Biochemist: The target is a DUF3077 domain-containing protein from Pseudomonas, possibly just one domain of it: MTAAKYKGDQSGTPRRNMFTIAPGIQPSYAIEQATKLMDCARHLNITGVMIGNRQMIWASYHLSAMVKALLEEIELNLKG

The starting design is an 80-residue minibinder: MSKLERDFKKIVEKFASKIPPSKRGSLRKEVNEAFRDYKAGRVAAAVVINAFLKAQKRYGKDVSAEEKISLLIQLFRFLI

A model of the two together, with the target as the first chain:
């Protein structure tokens, strides 16, 4: 139920980011923070499914989307 | 093989090509286990992405952060 619903935005249309990131963030630091955040998202999903908590499942999805946006912003800064 | 499986395999093999040959088998086993669970509906995308992040950390010490970020973004766009 959770993972398949959100793949529709892969058409090449630019995503609208809710957040930006400060200039000068080191890529290795961004990866380390992404790793920590995705470990949280993993736990939210596994536990949410286990106990039937839909809010935890939704939080996992949104956290994952935030990490995606973070990494996309970092990539843009590397180009600049 | 399905399009989903082909696309995931392409991302995995891109990363595998950047690490020592002796570690490629372990990399594939680790990420494919999570992906099989995802395909079966047992876990969400966050679990697969977390497995890939951990594999990048464990096996990709000599892979640049820039290359890691590029592959992660491809994975996120594929799964999220």
């Amino acid at each position: 139920m959770t993972a398949a619903k959100y793949k529709g935005d892969q058409s090449g249309t630019p995503r609208r980011n809710m957040f930006t990131i400060a200039p000068g963030i080191q890529p290795s630091y961004a990866i380390e923070q992404a790793t920590k955040l995705m470990d949280c998202a993993r736990h939210l999903n596994i536990t949410g499914v286990m106990i039937g908590n839909r809010q935890m499942i939704w939080a996992s999805y949104h956290l994952s989307a935030m990490v995606k946006a973070l990494l996309e912003e970092i990539e843009l800064n590397l180009k600049g | 093989m399905s399009k989903l499986e082909r696309d995931f395999k392409k991302i995995v093999e891109k990363f595998a090509s950047k690490i020592p040959p002796s570690k490629r088998g372990s990399l594939r086993k680790e990420v494919n286990e999570a992906f099989r669970d995802y395909k079966a509906g047992r876990v969400a995308a966050a679990v697969v992405i977390n497995a890939f992040l951990k594999a990048q950390k464990r096996y990709g010490k000599d892979v640049s952060a820039e290359e890691k970020i590029s592959l992660l973004i491809q994975l996120f766009r594929f799964l999220i």

Where do they meet?

Structural biologist: Binder helices 3 and 4 lie against the target's helices. There the target offers nonpolar side chains such as I31, M38 and L71, among charged ones such as D39, R42, E72 and E75. All the structures and outcomes here are predictions, with no affinity measurements behind them.

Biochemist: In binder helix 3, L53 rests against target T35 and M38. How does L53P change predicted affinity?

Structural biologist: It probably lowers it. The variant cannot be placed reliably on the target, so its contacts are unknown. Proline lacks a backbone amide hydrogen and likely disrupts the helix.

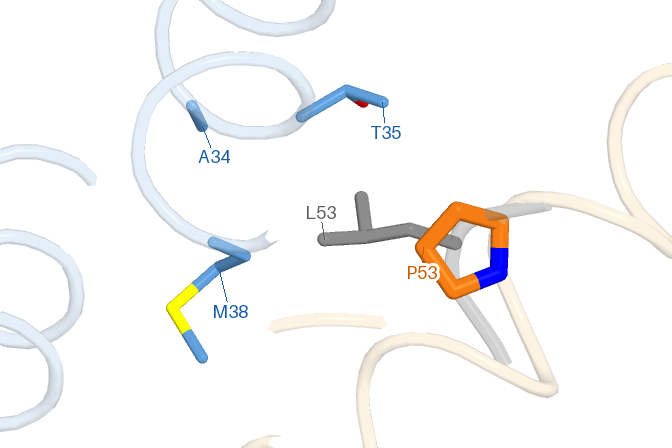
Binder swap L53P beside target A34, T35 and M38, with the old side chain gray, the new one orange and target residues blue. The close-ups each come from a single predicted structure, whose polar contacts are dashed; some don't hold up in repeat predictions, and the text doesn't count them.

Biochemist: Binder L79, in helix 4, has no consistent target contact. Is L79M expected to gain or lose affinity?

Structural biologist: Likely neither; predicted affinity holds. Methionine finds no lasting partner either, and presumably serves as a similar nonpolar, helix-friendly residue. Ties are not carried forward, so leucine stays.

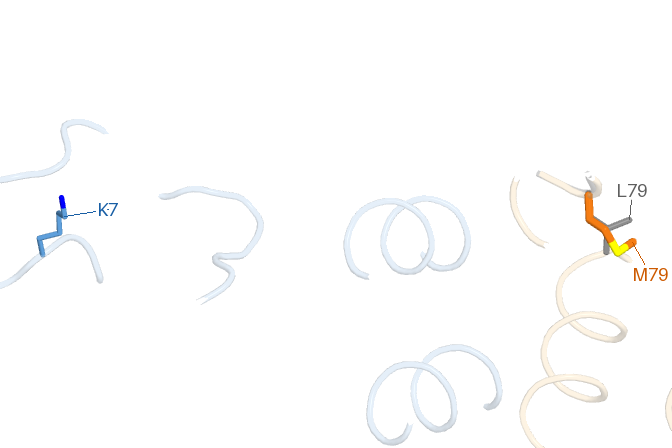
Binder swap L79M, shown with target K7.

Biochemist: Binder L72, in helix 4, leans on target L71. Is L72H predicted to bind less well than the starting design?

Structural biologist: Yes, weaker binding is predicted. Histidine only grazes target I31 and L71. Its polar ring is probably a poor substitute for leucine against these hydrocarbon side chains.

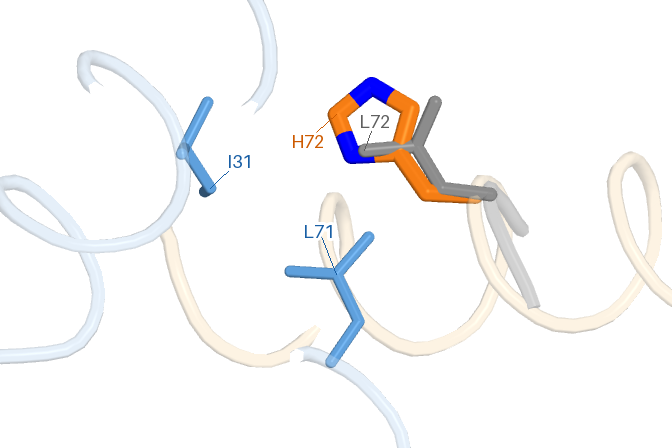
Binder swap L72H near target I31 and L71.

Biochemist: Next door, binder I73 touches target L71, E72 and E75. Suppose I claim that I73W and the starting design are modelled to bind about equally. True or false?

Structural biologist: False; the variant is predicted to bind worse. Tryptophan meets target K68, E72 and E75 but leaves L71. Binder L72 also loses that leucine, and binder R77 loses its salt bridge to target E72. Although binder I69 gains target I74 and L78, the bulky ring seems to disturb the helix's fit.

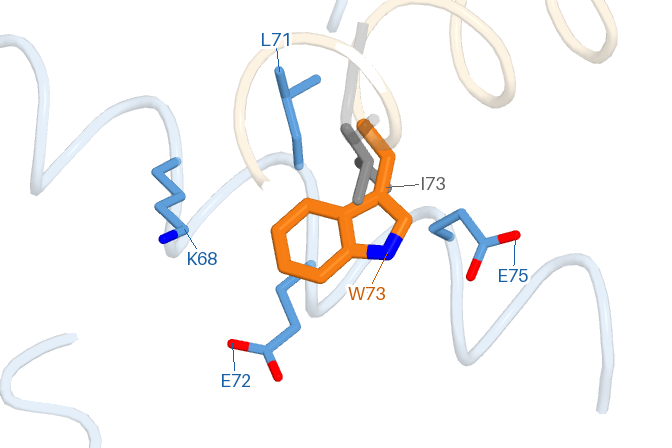
Binder swap I73W among target K68, L71, E72 and E75.

Biochemist: In helix 3, binder I49 sits against target M38. With I49F, is the binder expected to become less sticky?

Structural biologist: Yes, far less sticky, by prediction. No dependable bound arrangement emerges, so contacts cannot explain it. Perhaps a rigid phenyl ring cannot fit the space that isoleucine occupies.

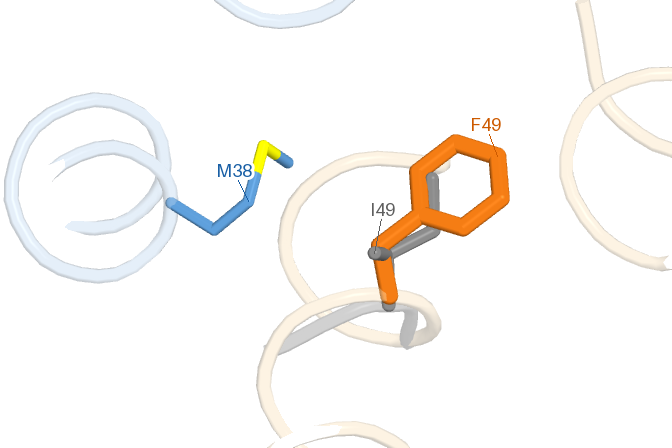
Binder swap I49F beside target M38.

Biochemist: Back to binder L79, which lacks a steady target partner. True or false: L79D is computed to make a weaker binder.

Structural biologist: True, it is predicted to be weaker. Aspartate makes no steady contact either, but binder F76 loses target M38, and the bridge from binder R77 to target E72 disappears. A charged residue with less helical preference than leucine or methionine may unsettle this end of helix 4.

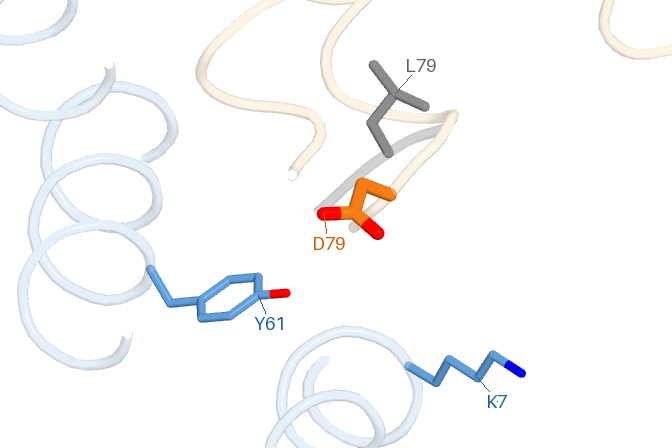
Binder swap L79D, shown with target K7 and Y61.

Biochemist: Early in helix 4, binder E66 lies against target L78. How does E66A change predicted affinity?

Structural biologist: It probably leaves the computed affinity unchanged. Alanine hardly reaches target L78, which suggests that this contact contributes little.

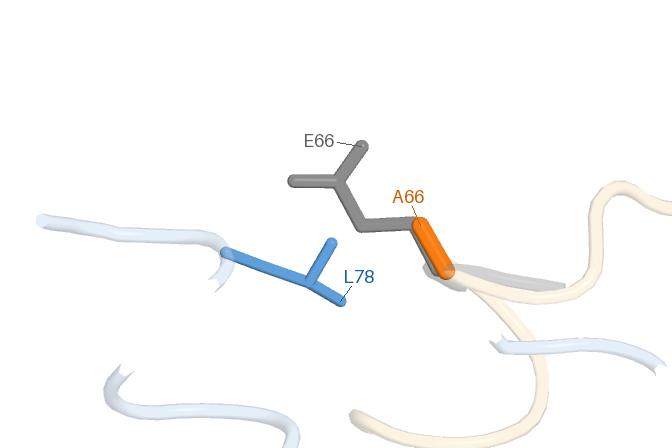
Binder swap E66A near target L78.

Biochemist: And if that same glutamate against target L78 becomes tryptophan, is E66W expected to gain or lose affinity?

Structural biologist: Neither, according to the prediction. The ring spreads over target E75, L78 and K79 without evident benefit. With small, large and charged residues ranking alike, this looks like a tolerant edge position.

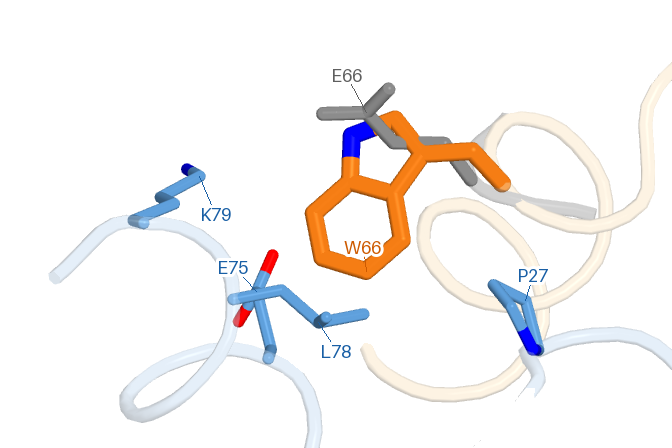
Binder swap E66W with target P27, E75, L78 and K79.

Biochemist: Binder S70, in helix 4, just brushes target E75. Is weaker binding predicted for S70N?

Structural biologist: No, comparable binding is expected. Asparagine forms a hydrogen bond to target E75, but that may merely replace bonds both groups would otherwise make with water.

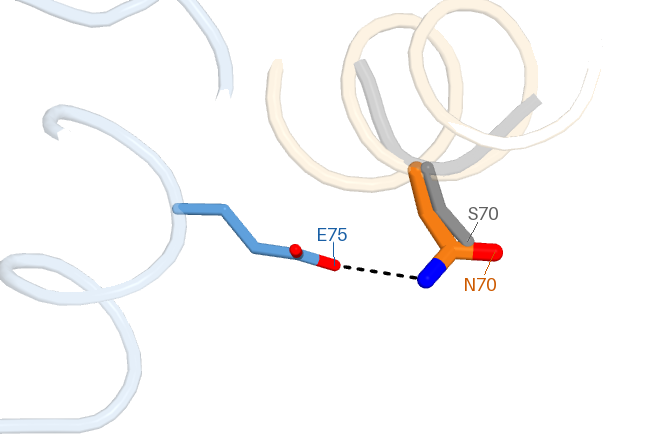
Binder swap S70N beside target E75.

Biochemist: Binder A65, also in helix 4, nestles against target P27 and S28. My claim is that A65L is predicted to bind about as well as the starting design. True or false?

Structural biologist: False; its modelled binding is worse. Leucine keeps both partners and adds target I31, while binder I69 gains target E75. However, binder K68 loses target I31 and binder I69 loses target P27. The larger side chain probably displaces its neighbours.

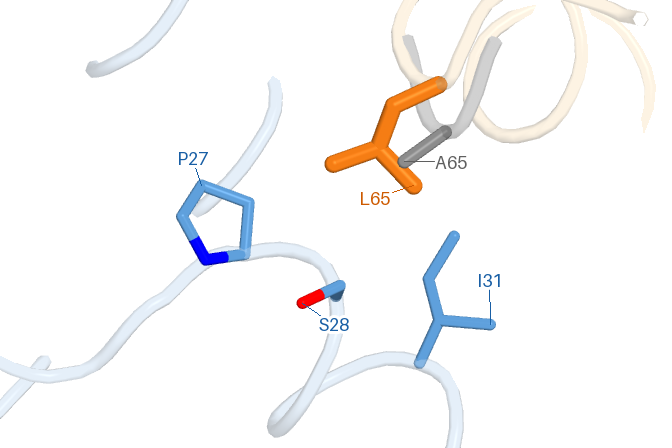
Binder swap A65L against target P27, S28 and I31.

Biochemist: In helix 3, binder N50 contacts target M38 and R42. Is N50Y expected to make the binder less sticky?

Structural biologist: No, it is predicted to become far stickier, and this is now the best design so far. Tyrosine lies against target M38, D39 and R42. Its broad ring probably suits both methionine and the flat charged group of arginine. Binder K54 also loses a salt bridge to target D39, along with a potentially repulsive approach to target R42.

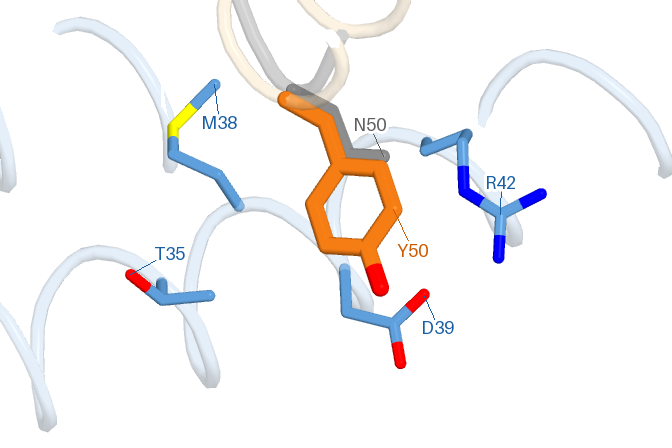
Binder swap N50Y with target T35, M38, D39 and R42.

Biochemist: Take that binder Y50, covering target M38, D39 and R42. True or false: Y50Q weakens modelled binding.

Structural biologist: True, predicted binding becomes far weaker. Glutamine touches the same residues and even adds a hydrogen bond to target D39. Both amides, asparagine and glutamine, fall well short of tyrosine, which points to the value of its aromatic surface. Tyrosine stays.

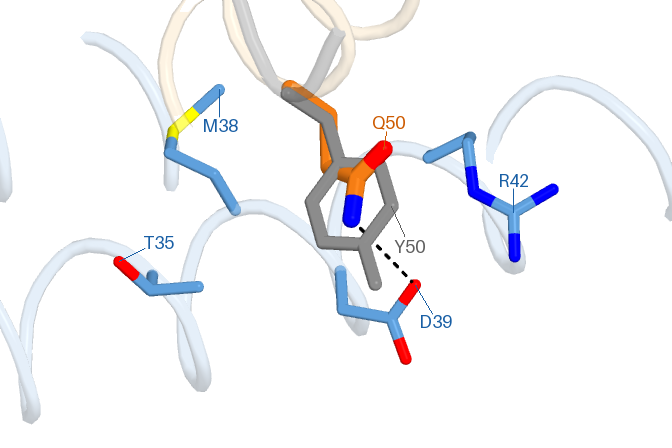
Binder swap Y50Q with target T35, M38, D39 and R42.

Biochemist: Binder A44, in the loop before helix 3, touches target N45 and makes a backbone hydrogen bond to it. What does A44L do to computed affinity?

Structural biologist: Probably nothing much; the prediction is level with the N50Y design. Leucine retains both interactions, and binder I80 picks up target Y61 and A65. A backbone bond needs no particular side chain, which may explain the tolerance.

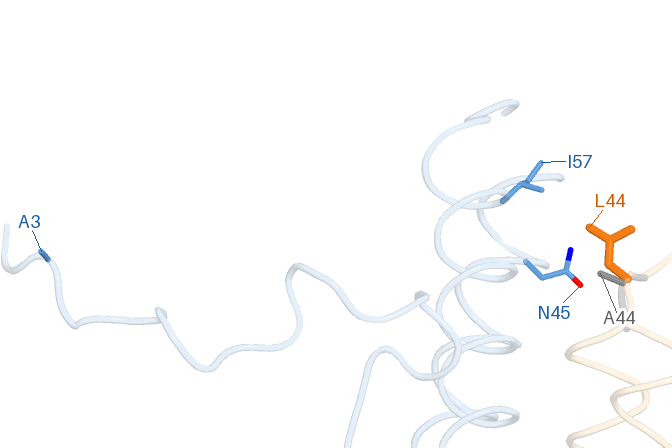
Binder swap A44L with target A3, N45 and I57.

Biochemist: Binder I73 still meets target L71, E72 and E75. Is I73V expected to bind less well than the best design so far?

Structural biologist: No, better binding is predicted, and I73V is carried forward with N50Y. Valine keeps the same partners, while binder I69 gains target E75 and binder V47 loses target I46. Given the setback with tryptophan, space seems limited here, and a smaller branched residue may seat helix 4 more comfortably.

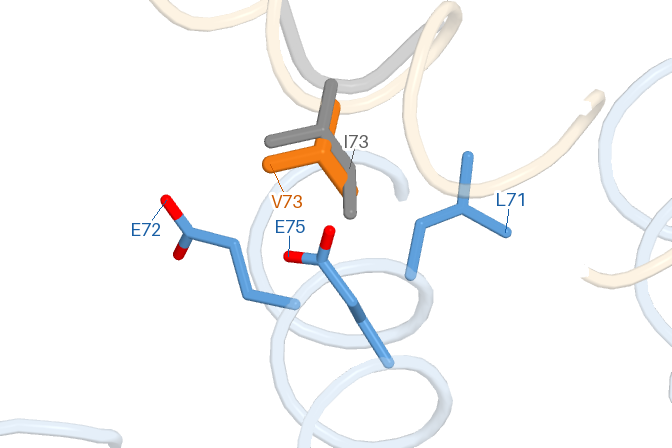
Binder swap I73V against target L71, E72 and E75.

Biochemist: In helix 4, binder R77 lies against target E72 and forms a salt bridge with it. Say I claim that R77P is modelled to bind about as well as the best design so far. True or false?

Structural biologist: False; worse binding is predicted. Proline loses the bridge and only skims target K68. Binder F76 also lets go of target M38, and binder I80 of target K68. Lost charge pairing and a distorted helix could both contribute, and this round cannot separate them.

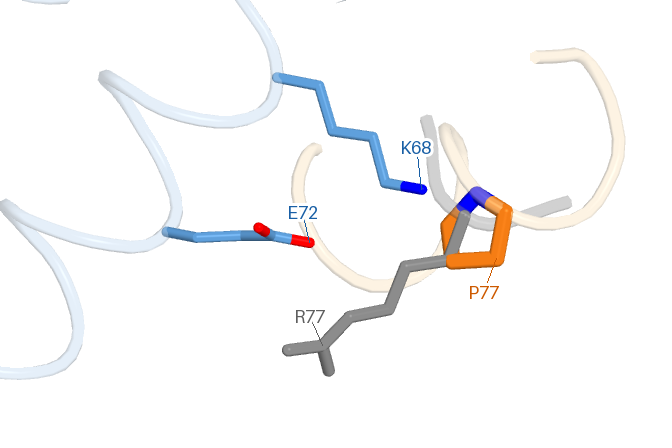
Binder swap R77P near target K68 and E72.

Biochemist: In the best design so far, binder loop residue A44 touches target N45, now without the hydrogen bond. With A44G, is the binder predicted to be less sticky?

Structural biologist: No, it is modelled as stickier, so A44G joins N50Y and I73V. Glycine makes the backbone hydrogen bond to target N45, and binder I80 gains packing and a backbone hydrogen bond with target Y61. Binder V47 trades target R42 for I46, while binder L53 loses target T35. Alanine and leucine can also bond to target N45, so that bond alone is an unlikely explanation. Glycine's backbone freedom may let the loop settle with less strain.

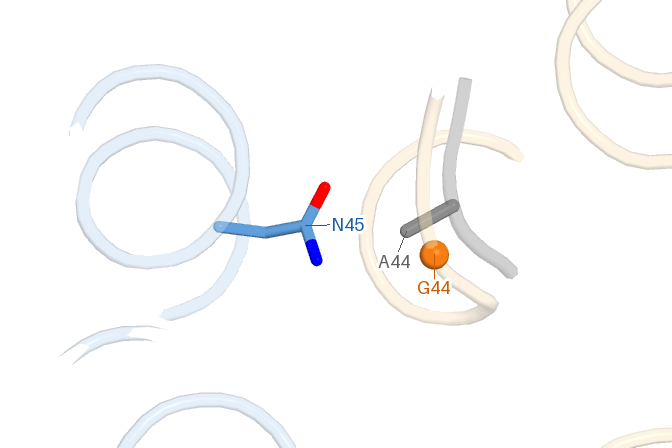
Binder swap A44G beside target N45.

Biochemist: Binder K54, in helix 3, now makes only glancing contact with target T35. True or false: K54T is expected to give a weaker binder.

Structural biologist: False; predicted binding barely shifts. Threonine has no stable target contact, and lysine was apparently contributing little in this design. The swap is not kept.

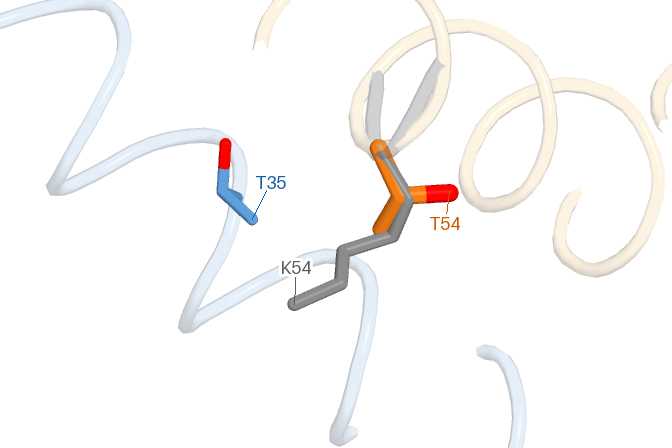
Binder swap K54T near target T35.

Biochemist: The binder's own R42, in a loop, scarcely reaches target V49. How does R42K change predicted affinity?

Structural biologist: It is expected to leave it about unchanged. Lysine preserves the positive charge and the faint contact, so the target probably sees little difference. Arginine stays.

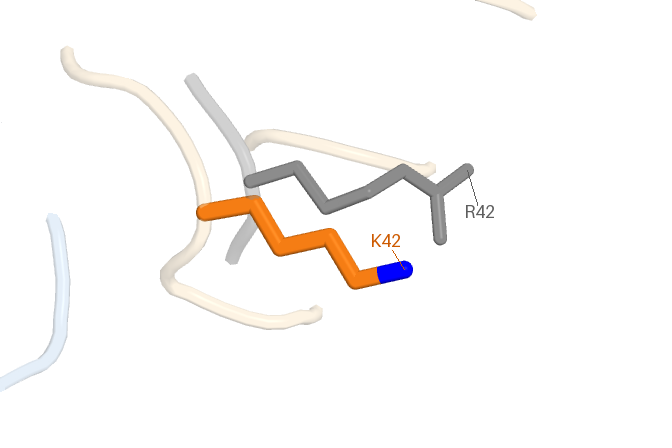
Binder swap R42K, with no target residue close enough to be drawn.

Biochemist: Which design ranks best overall?

Structural biologist: The one combining A44G, N50Y and I73V, which is predicted to bind far better than the start and has a confidently modelled interface. Its sequence is: MSKLERDFKKIVEKFASKIPPSKRGSLRKEVNEAFRDYKAGRVGAAVVIYAFLKAQKRYGKDVSAEEKISLLVQLFRFLI

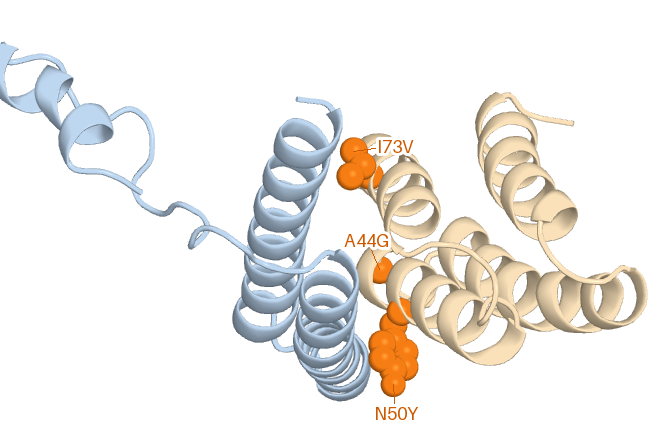
The whole final complex, with the target pale blue, the binder pale orange and the side chains that differ from the start as orange spheres.

Biochemist: So what does this target want from a binder?

Structural biologist: The predictions favor closely fitted, largely nonpolar packing from two helices. On binder helix 3, that means tyrosine at 50 across target M38, D39 and R42, with isoleucine at 49 and leucine at 53 also meeting that methionine. On helix 4, they favor a small alanine at 65 beside target P27 and S28, and leucine at 72 and compact valine at 73 against target L71. Glycine is preferred at binder loop position 44.

The best design also keeps binder R77 paired with target E72, and binder F76 across target M38, V67, K68 and L71, though no swap tests that phenylalanine. Binder positions 42, 54, 66 and 70 tolerate the swaps tried, and extra contacts at 66 or 70 bring no predicted gain.

In the binder, the predictions argue against proline at 53 or 77, added bulk at 49, 65 or 73, an amide side chain at 50, histidine at 72 and aspartate at 79.